Interviewer: How can a nanobody grip a surface where greasy side chains lie among polar amides and acids?

Designer: It has to cover the hydrocarbon while giving the polar groups partners. That is the problem at this site on an SCP domain-containing protein from Deinococcus. Structures and outcomes here are all computed, with nothing measured at the bench.

Interviewer: The target is: MTGMSTTRVLGAFALLLLGSASAQSLESQLLARLNDLRVAGVRCPTGTKAPAPRLNYSVTLASAAQQQALYMAATGRITHYGENGSTPKVRAASFGEHATSVTEIIFMGSPGPFERAVTWWLNSAVHCNVFTDARYASAGVSVLTGARGTAFVVVFSSNR

The starting nanobody, numbered sequentially along its chain, is: QVQLQESGGGLVQAGGSLRLSCAGSGRISRILLSAWFRQAPGKEREFVSSIIWITGITVYRDSVKGRFTIARDNAANAVYLQMNSLKPEDTAVYYCAAFDPSTNRLYWGQGTQVTVSS

This is the structural model for those sequences.
Amino acid sequence: MTGMSTTRVLGAFALLLLGSASAQSLESQLLARLNDLRVAGVRCPTGTKAPAPRLNYSVTLASAAQQQALYMAATGRITHYGENGSTPKVRAASFGEHATSVTEIIFMGSPGPFERAVTWWLNSAVHCNVFTDARYASAGVSVLTGARGTAFVVVFSSNR
Amino acid sequence: QVQLQESGGGLVQAGGSLRLSCAGSGRISRILLSAWFRQAPGKEREFVSSIIWITGITVYRDSVKGRFTIARDNAANAVYLQMNSLKPEDTAVYYCAAFDPSTNRLYWGQGTQVTVSS
């Protein structure tokens, strides 16, 4: 945390951000977990994946993830198509992300730790290949518990 | 604990307007996202609109876009839904929802009835 000593002044303004950031302890932990797997390299069902760079946290992608997690947790639908039939790229664009490649991985489960989602993604060829893909540079995460379950959403974008 | 209370529902003629309010209490200062949903008898609960508190960015169901406006009031810890050009198909119970990231839970109000007569 060198060079950010003045960020402690975020105390009052960060109260809203800390409200956001307390959910980030779960979302931040999930992103860190995915990044540990990316950097180490993993075996996906399709074969061994070489180490990939860490994803940077994106507030914009997190907002897109939150919108989709809201949709899934409120409706009980497990789908990449959100309100108005929106795709991950369309949702990210509505929050200002215009990267060439945008995609997402999702999971619906019980309230609690994210390890069931991570295990399921690792054992799914499609999901494992997505979160280990070195072309993605940024991600946003949302974990949201509603009446229909807990939605886990991660949205990825390329640099460009 | 977040508690939400809707108000402003009622009976209105087609083409009329209503303004719904959602007042929050408890630990409301931690809310990241607020939304309105609605449910007509015999139908699934459906999304109407949402707003991200810190950015003010909004999302609307296509069928209400241009007629409904969601807004937030940071000082009052309240969210509003201005509903213009109301149609009979807008008749439903309207629910306020709020996402508290400190619990990762979505909280719901009790709902307010909106009835649009032709």

Where do they meet?

Designer: The binder's CDR1, CDR2 and framework cover a helical face bearing target Gln66, Gln67, Leu70 and Ala74, and reach Phe95 and the loop at Glu83 and Asn84. CDR3 runs beside the target strand from Val143 to Thr145.

Interviewer: Round one edits the binder with R30I, S50R, P101V and N104H. What happens?

Designer: Predicted affinity is lower. Binder Ser50 hydrogen-bonds to target Gln67, and Asn104 to target Glu27 and the strand, while Arg30 and Pro101 have no steady partner. The variant has no reliable placement, so the cause is unclear, though arginine may crowd the serine's space.

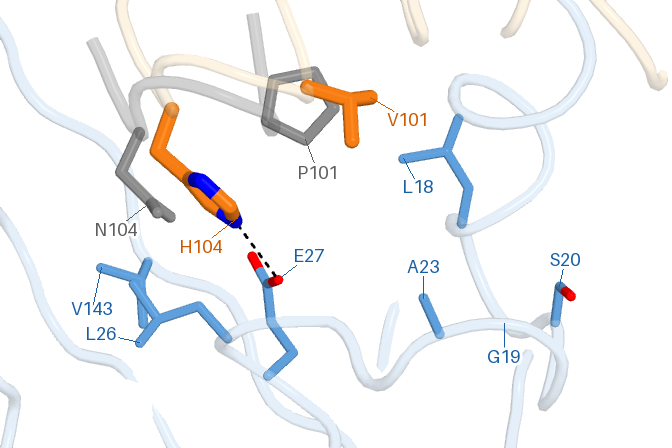
N104H and P101V are shown with target Ala23, Leu26, Glu27 and Val143, with old side chains gray, new ones orange and target residues blue. These views use one predicted model apiece and draw its polar contacts as dashes; a bond that most other predictions lack is treated as absent in the text.

Interviewer: What about L33V with I57V?

Designer: Predicted affinity is much lower, and the binding mode is uncertain. Binder Leu33 grazes target Gln66, Gln67 and Leu70, and Ile57 rests against target Phe95. Both edits remove a carbon, perhaps leaving gaps.

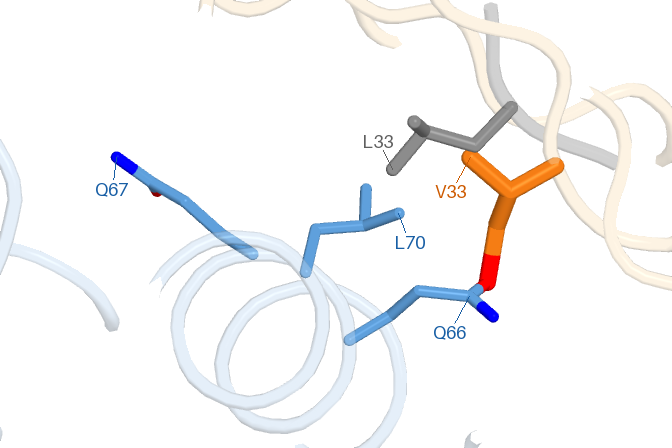
L33V is shown with target Gln66, Gln67 and Leu70.

Interviewer: And L33Y with N104H?

Designer: This pair also gives a far lower predicted affinity, without a dependable pose. Tyrosine may be too bulky beside the target helix, but the CDR3 edit prevents a clean attribution.

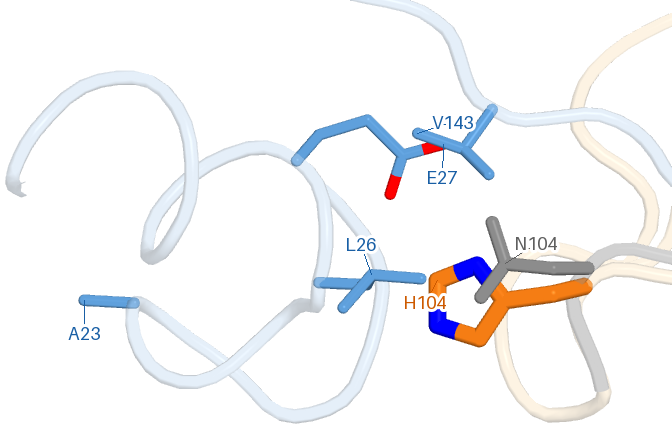
N104H is shown with target Ala23, Leu26, Glu27 and Val143.

Interviewer: How do V59L and F99Y fare?

Designer: Predicted affinity is sharply lower. In the starting design, binder Val59 meets target Gln67 and Phe99 meets target Leu144. A longer chain or an unpaired hydroxyl could disturb that fit, but the new contacts cannot be trusted.

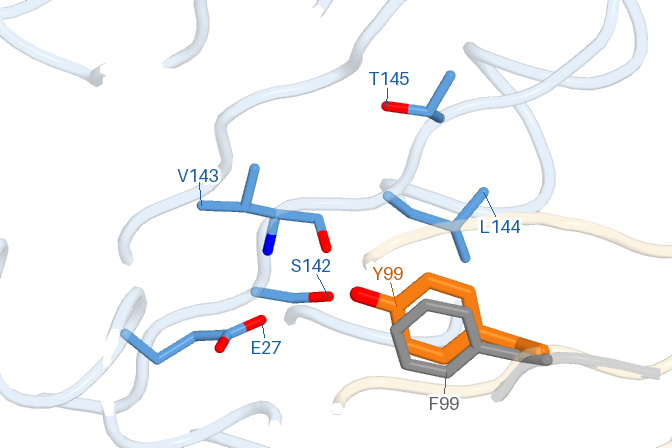
F99Y is overlaid on the earlier pose, with target Val143, Leu144 and Thr145.

Interviewer: Suppose CDR2 takes S50G and I52V?

Designer: The predicted affinity is far lower, with no convincing docking. Glycine lacks the hydroxyl that bonds to target Gln67, and valine shortens a side chain that only brushes target Gln66 and Phe95. Either could matter.

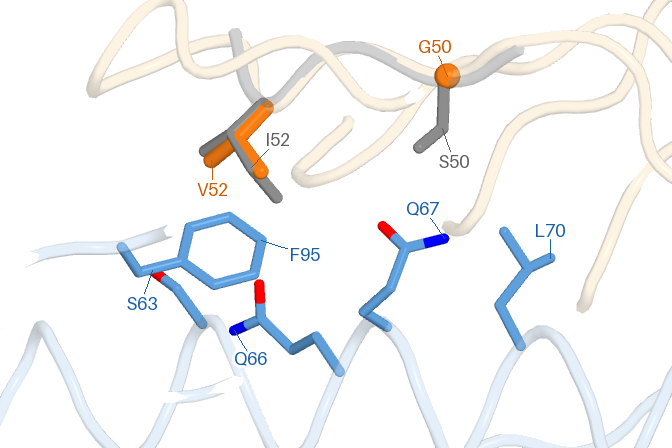
I52V and S50G are overlaid on the earlier pose, with target Gln66, Gln67 and Phe95.

Interviewer: And I52L alone?

Designer: Lower predicted affinity. Leucine sits more firmly against target Phe95 and loses the light touch on Gln66. The contacts do not really explain the decline.

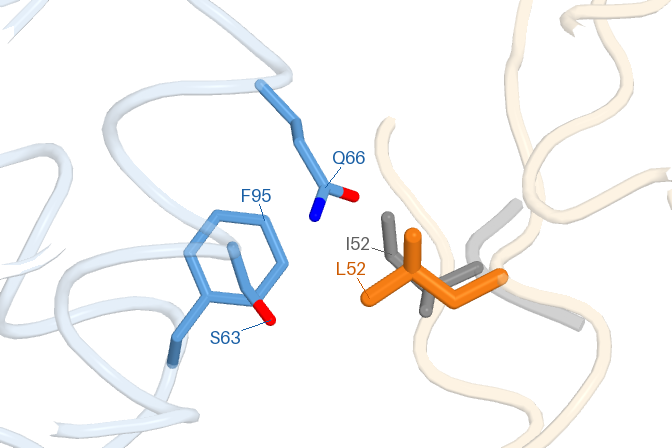
I52L is shown with target Ser63, Gln66 and Phe95.

Interviewer: What comes of L32F and L33I in CDR1?

Designer: Predicted affinity is a great deal lower, and the pose is unresolved. Binder Leu32 lies against target Gln66, where a rigid ring might fit poorly, although its neighbor changes shape too.

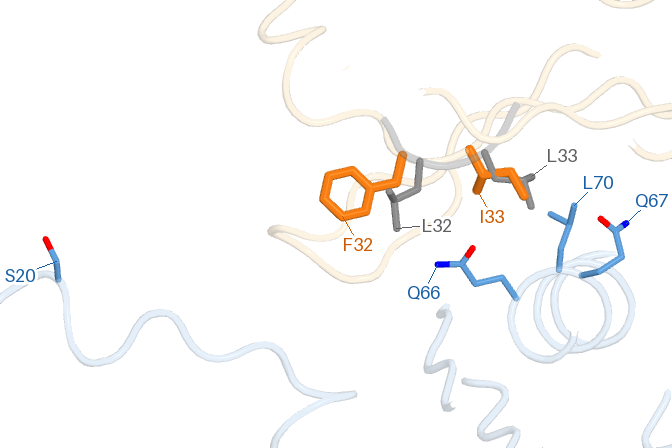
L33I and L32F are shown with target Gln66, Gln67 and Leu70.

Interviewer: How about A35F with P101I?

Designer: Again predicted affinity is much lower, with no credible placement. Binder Ala35 just reaches target Leu70, and there may be no room for a ring. Replacing Pro101 could also loosen CDR3.

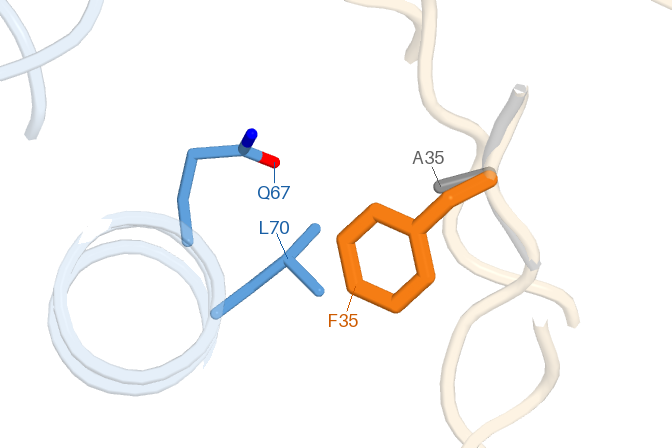
A35F is overlaid on the earlier pose, with target Gln67 and Leu70.

Interviewer: And L33A with P101E?

Designer: They leave predicted affinity far lower and the pose in doubt. Alanine removes hydrocarbon facing the target helix, while glutamate adds charge where proline had no steady contact. Their effects cannot be separated.

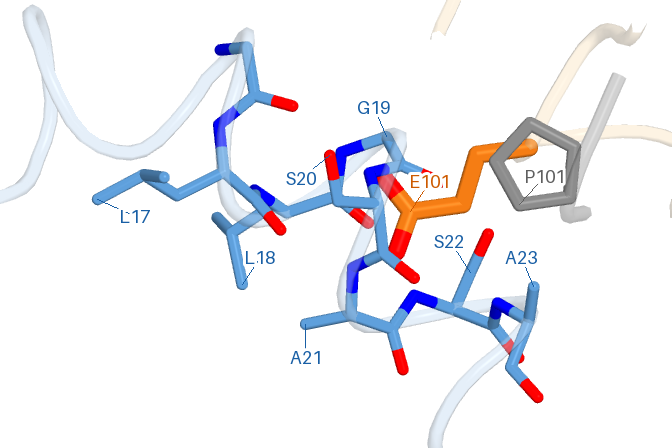
P101E is overlaid on the earlier pose, with target Leu16 through Ala23.

Interviewer: What do N104V and L106I do?

Designer: Predicted affinity is substantially lower. Both original binder residues pair their backbones with target Thr145, and Leu106 covers target Leu70 and Leu144. Valine cannot supply asparagine's side-chain hydrogen bonds, and branching near the backbone may alter the fit, but no trustworthy pose confirms this. The starting design remains the running best.

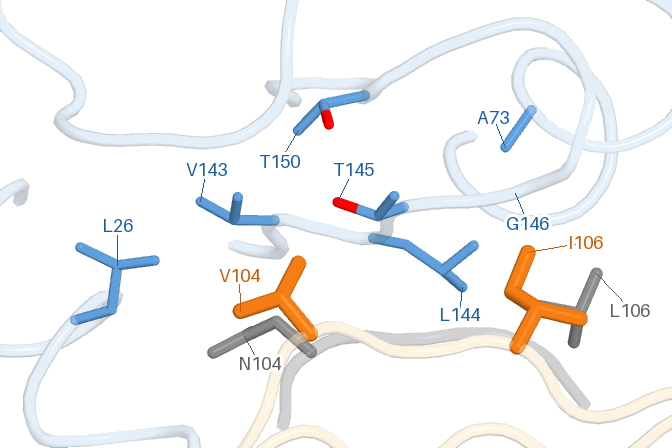
N104V and L106I are overlaid on the earlier pose, with target Leu26, Val143, Leu144 and Thr145.

Interviewer: What about N104H with R105L?

Designer: Predicted affinity is higher, making this the running best. Histidine keeps the contact with target Leu26 and the hydrogen bonds to Glu27 and Thr145, but loses Val143. Leucine lies against target Thr145 as arginine did, and binder Phe99 now reaches target Gln66. An uncharged side chain may be easier to bury there. N104H also appears in two unsuccessful rounds, so its company evidently matters.

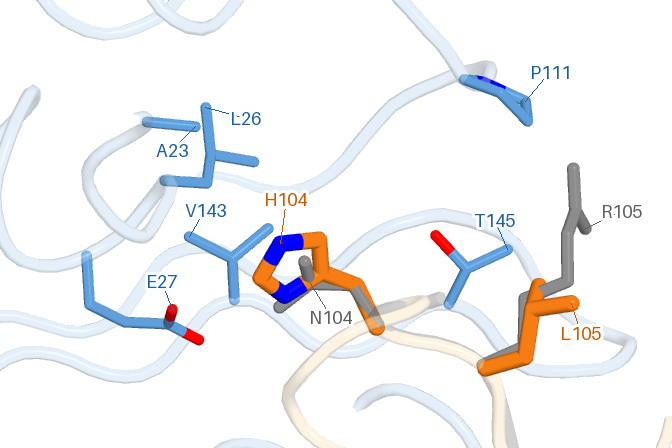
N104H and R105L are shown with target Leu26, Glu27, Val143 and Thr145.

Interviewer: On that design, what follows from L32T and T58A?

Designer: A higher predicted affinity, and both edits carry forward. Threonine replaces leucine's nonpolar contact with a hydrogen bond to target Gln66, plausibly suiting its amide. Binder position 58 has no steady contact either way, though an indirect effect is possible. The gain comes despite binder His104 losing its bond to target Glu27 and Trp108 leaving target Ala74.

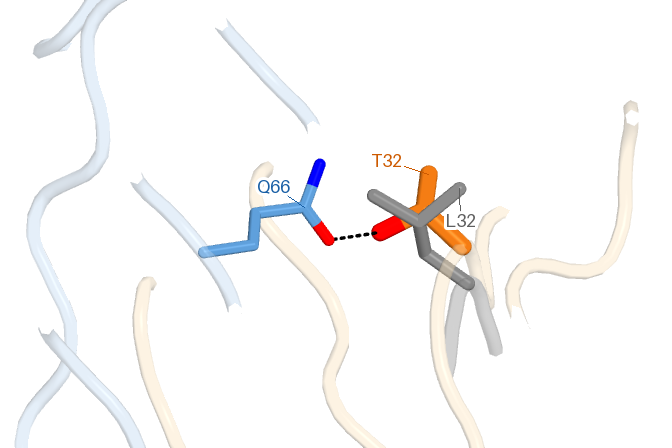
L32T is shown with target Gln66.

Interviewer: And L33I on its own?

Designer: Predicted affinity is higher, so it joins the running best. By now binder Leu33 lies against target Gln66 and Leu70, and isoleucine keeps only Gln66. Binder Phe47 trades target Leu70 for Tyr71, Val59 trades target Gln67 for Glu83, and Trp108 regains target Ala74, while binder Arg61 loses its salt bridge to target Glu83. I infer a resettling of the interface. The earlier decline with L32F involved a different neighbor and background.

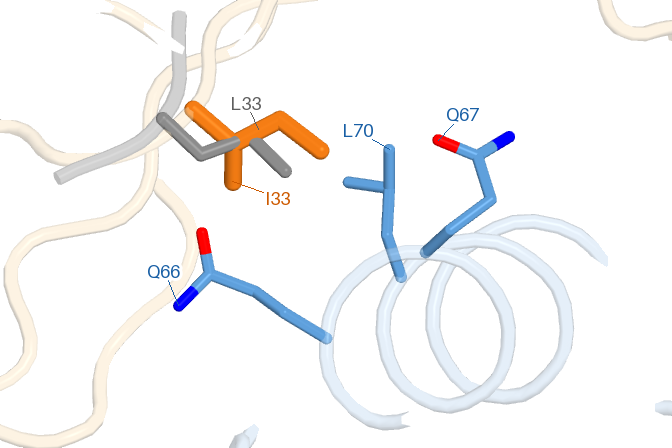
L33I is shown with target Gln66, Gln67 and Leu70.

Interviewer: How does the set R30S, I52M, I54A and P101L do?

Designer: It yields higher predicted affinity and becomes the running best. Methionine keeps the contacts isoleucine now has with target Ser63 and Phe95, and its unbranched chain may adapt better than leucine's. Binder Leu101 skims target Glu27 and Gln66, while positions 30 and 54 still lack steady partners. Binder Thr32 nestles against target Gln66, and His104 recovers target Glu27 and Val143. No single edit can take the credit.

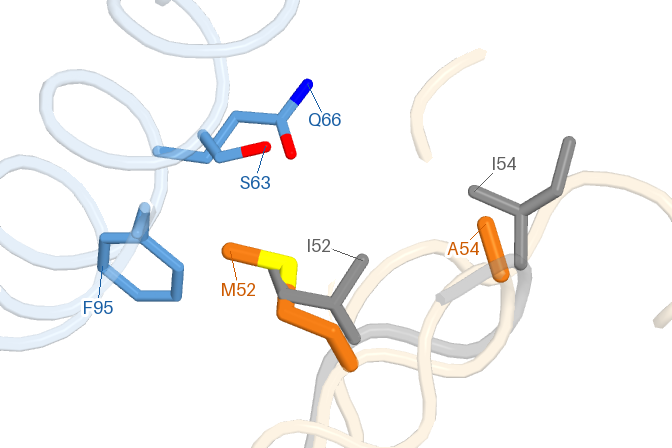
I52M and I54A are shown with target Ser63, Gln66 and Phe95.

Interviewer: What of I33L with L105Y?

Designer: Predicted affinity is essentially unchanged, so the running best stays. Leucine adds target Leu70, tyrosine still meets target Thr145, and binder Thr32 loses its snug fit against target Gln66. These effects may cancel or each be small.

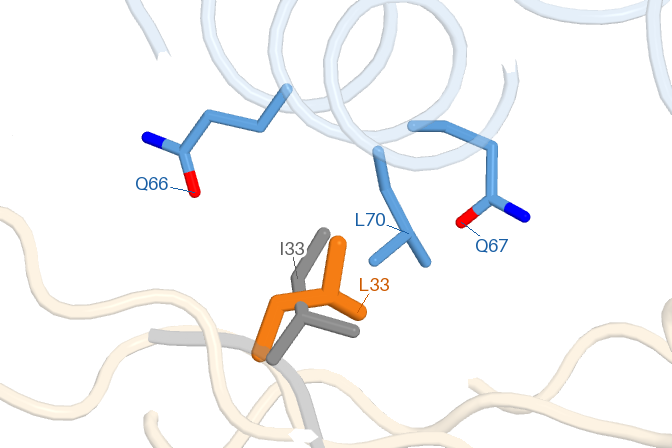
I33L is shown with target Gln66, Gln67 and Leu70.

Interviewer: And L101M with H104Y?

Designer: Predicted affinity is lower, and neither edit is kept. Tyrosine retains histidine's contacts, leans against target Glu27 and adds a hydrogen bond to the target Leu26 backbone. Binder Ile33 also gains target Gln67. However, Met101 no longer grazes target Gln66, and binder Thr32 fits less closely there. That loosening might contribute, but the contacts do not settle it.

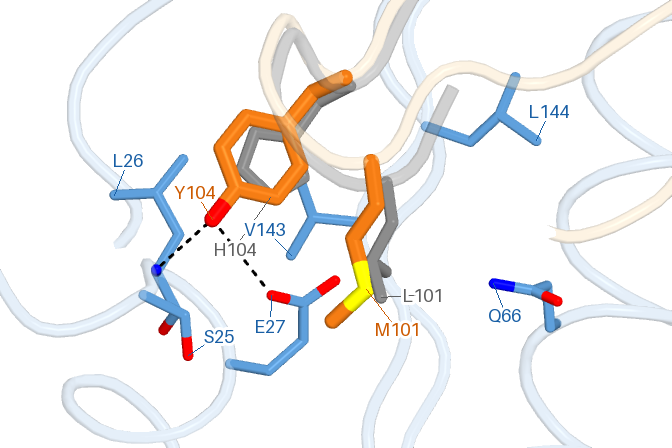
H104Y and L101M are shown with target Leu26, Glu27, Gln66 and Val143.

Interviewer: Which design comes out best overall?

Designer: The one from round fourteen, with a confidently modelled interface and far higher predicted affinity than the start. It carries R30S, L32T, L33I, I52M, I54A, T58A, P101L, N104H and R105L.

Its sequence is: QVQLQESGGGLVQAGGSLRLSCAGSGRISSITISAWFRQAPGKEREFVSSIMWATGIAVYRDSVKGRFTIARDNAANAVYLQMNSLKPEDTAVYYCAAFDLSTHLLYWGQGTQVTVSS

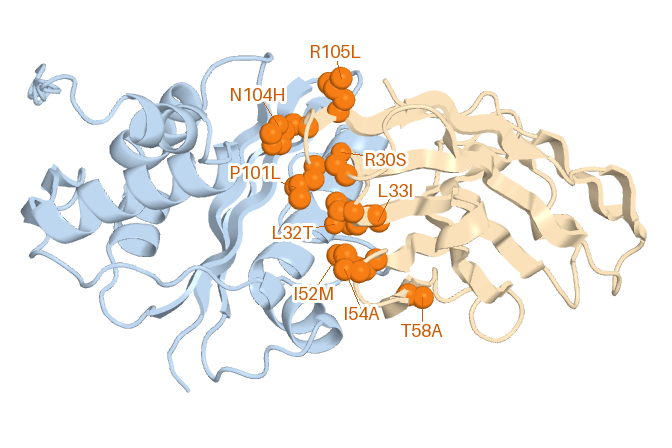
The whole final complex is shown with the target pale blue, the binder pale orange and the changed side chains as orange spheres.

Interviewer: What does this target want from a binder?

Designer: The predictions favor small hydrogen-bonding side chains facing its glutamines, with binder Thr32 at Gln66 and Ser50 at Gln67. They favor hydrophobic cover around those bonds: binder Ile33 and Phe99 at target Gln66, Met52 and Ile57 at target Phe95, and Phe37, Leu106 and Trp108 across target Leu70 and Ala74.

The favored design also pairs the backbones of binder His104 and Leu106 with target Thr145, gives target Glu27 a polar partner in His104, and places nonpolar Leu105 alongside. Binder Tyr60 and Asp62 hydrogen-bond to target Asn84, though neither is tested by an edit.

The predictions caution against rings at binder positions 32, 33 and 35, shrinking 33, 52 or 57, and replacing Ser50, although all that evidence comes from combined edits. Added contacts alone are a poor guide to predicted affinity here.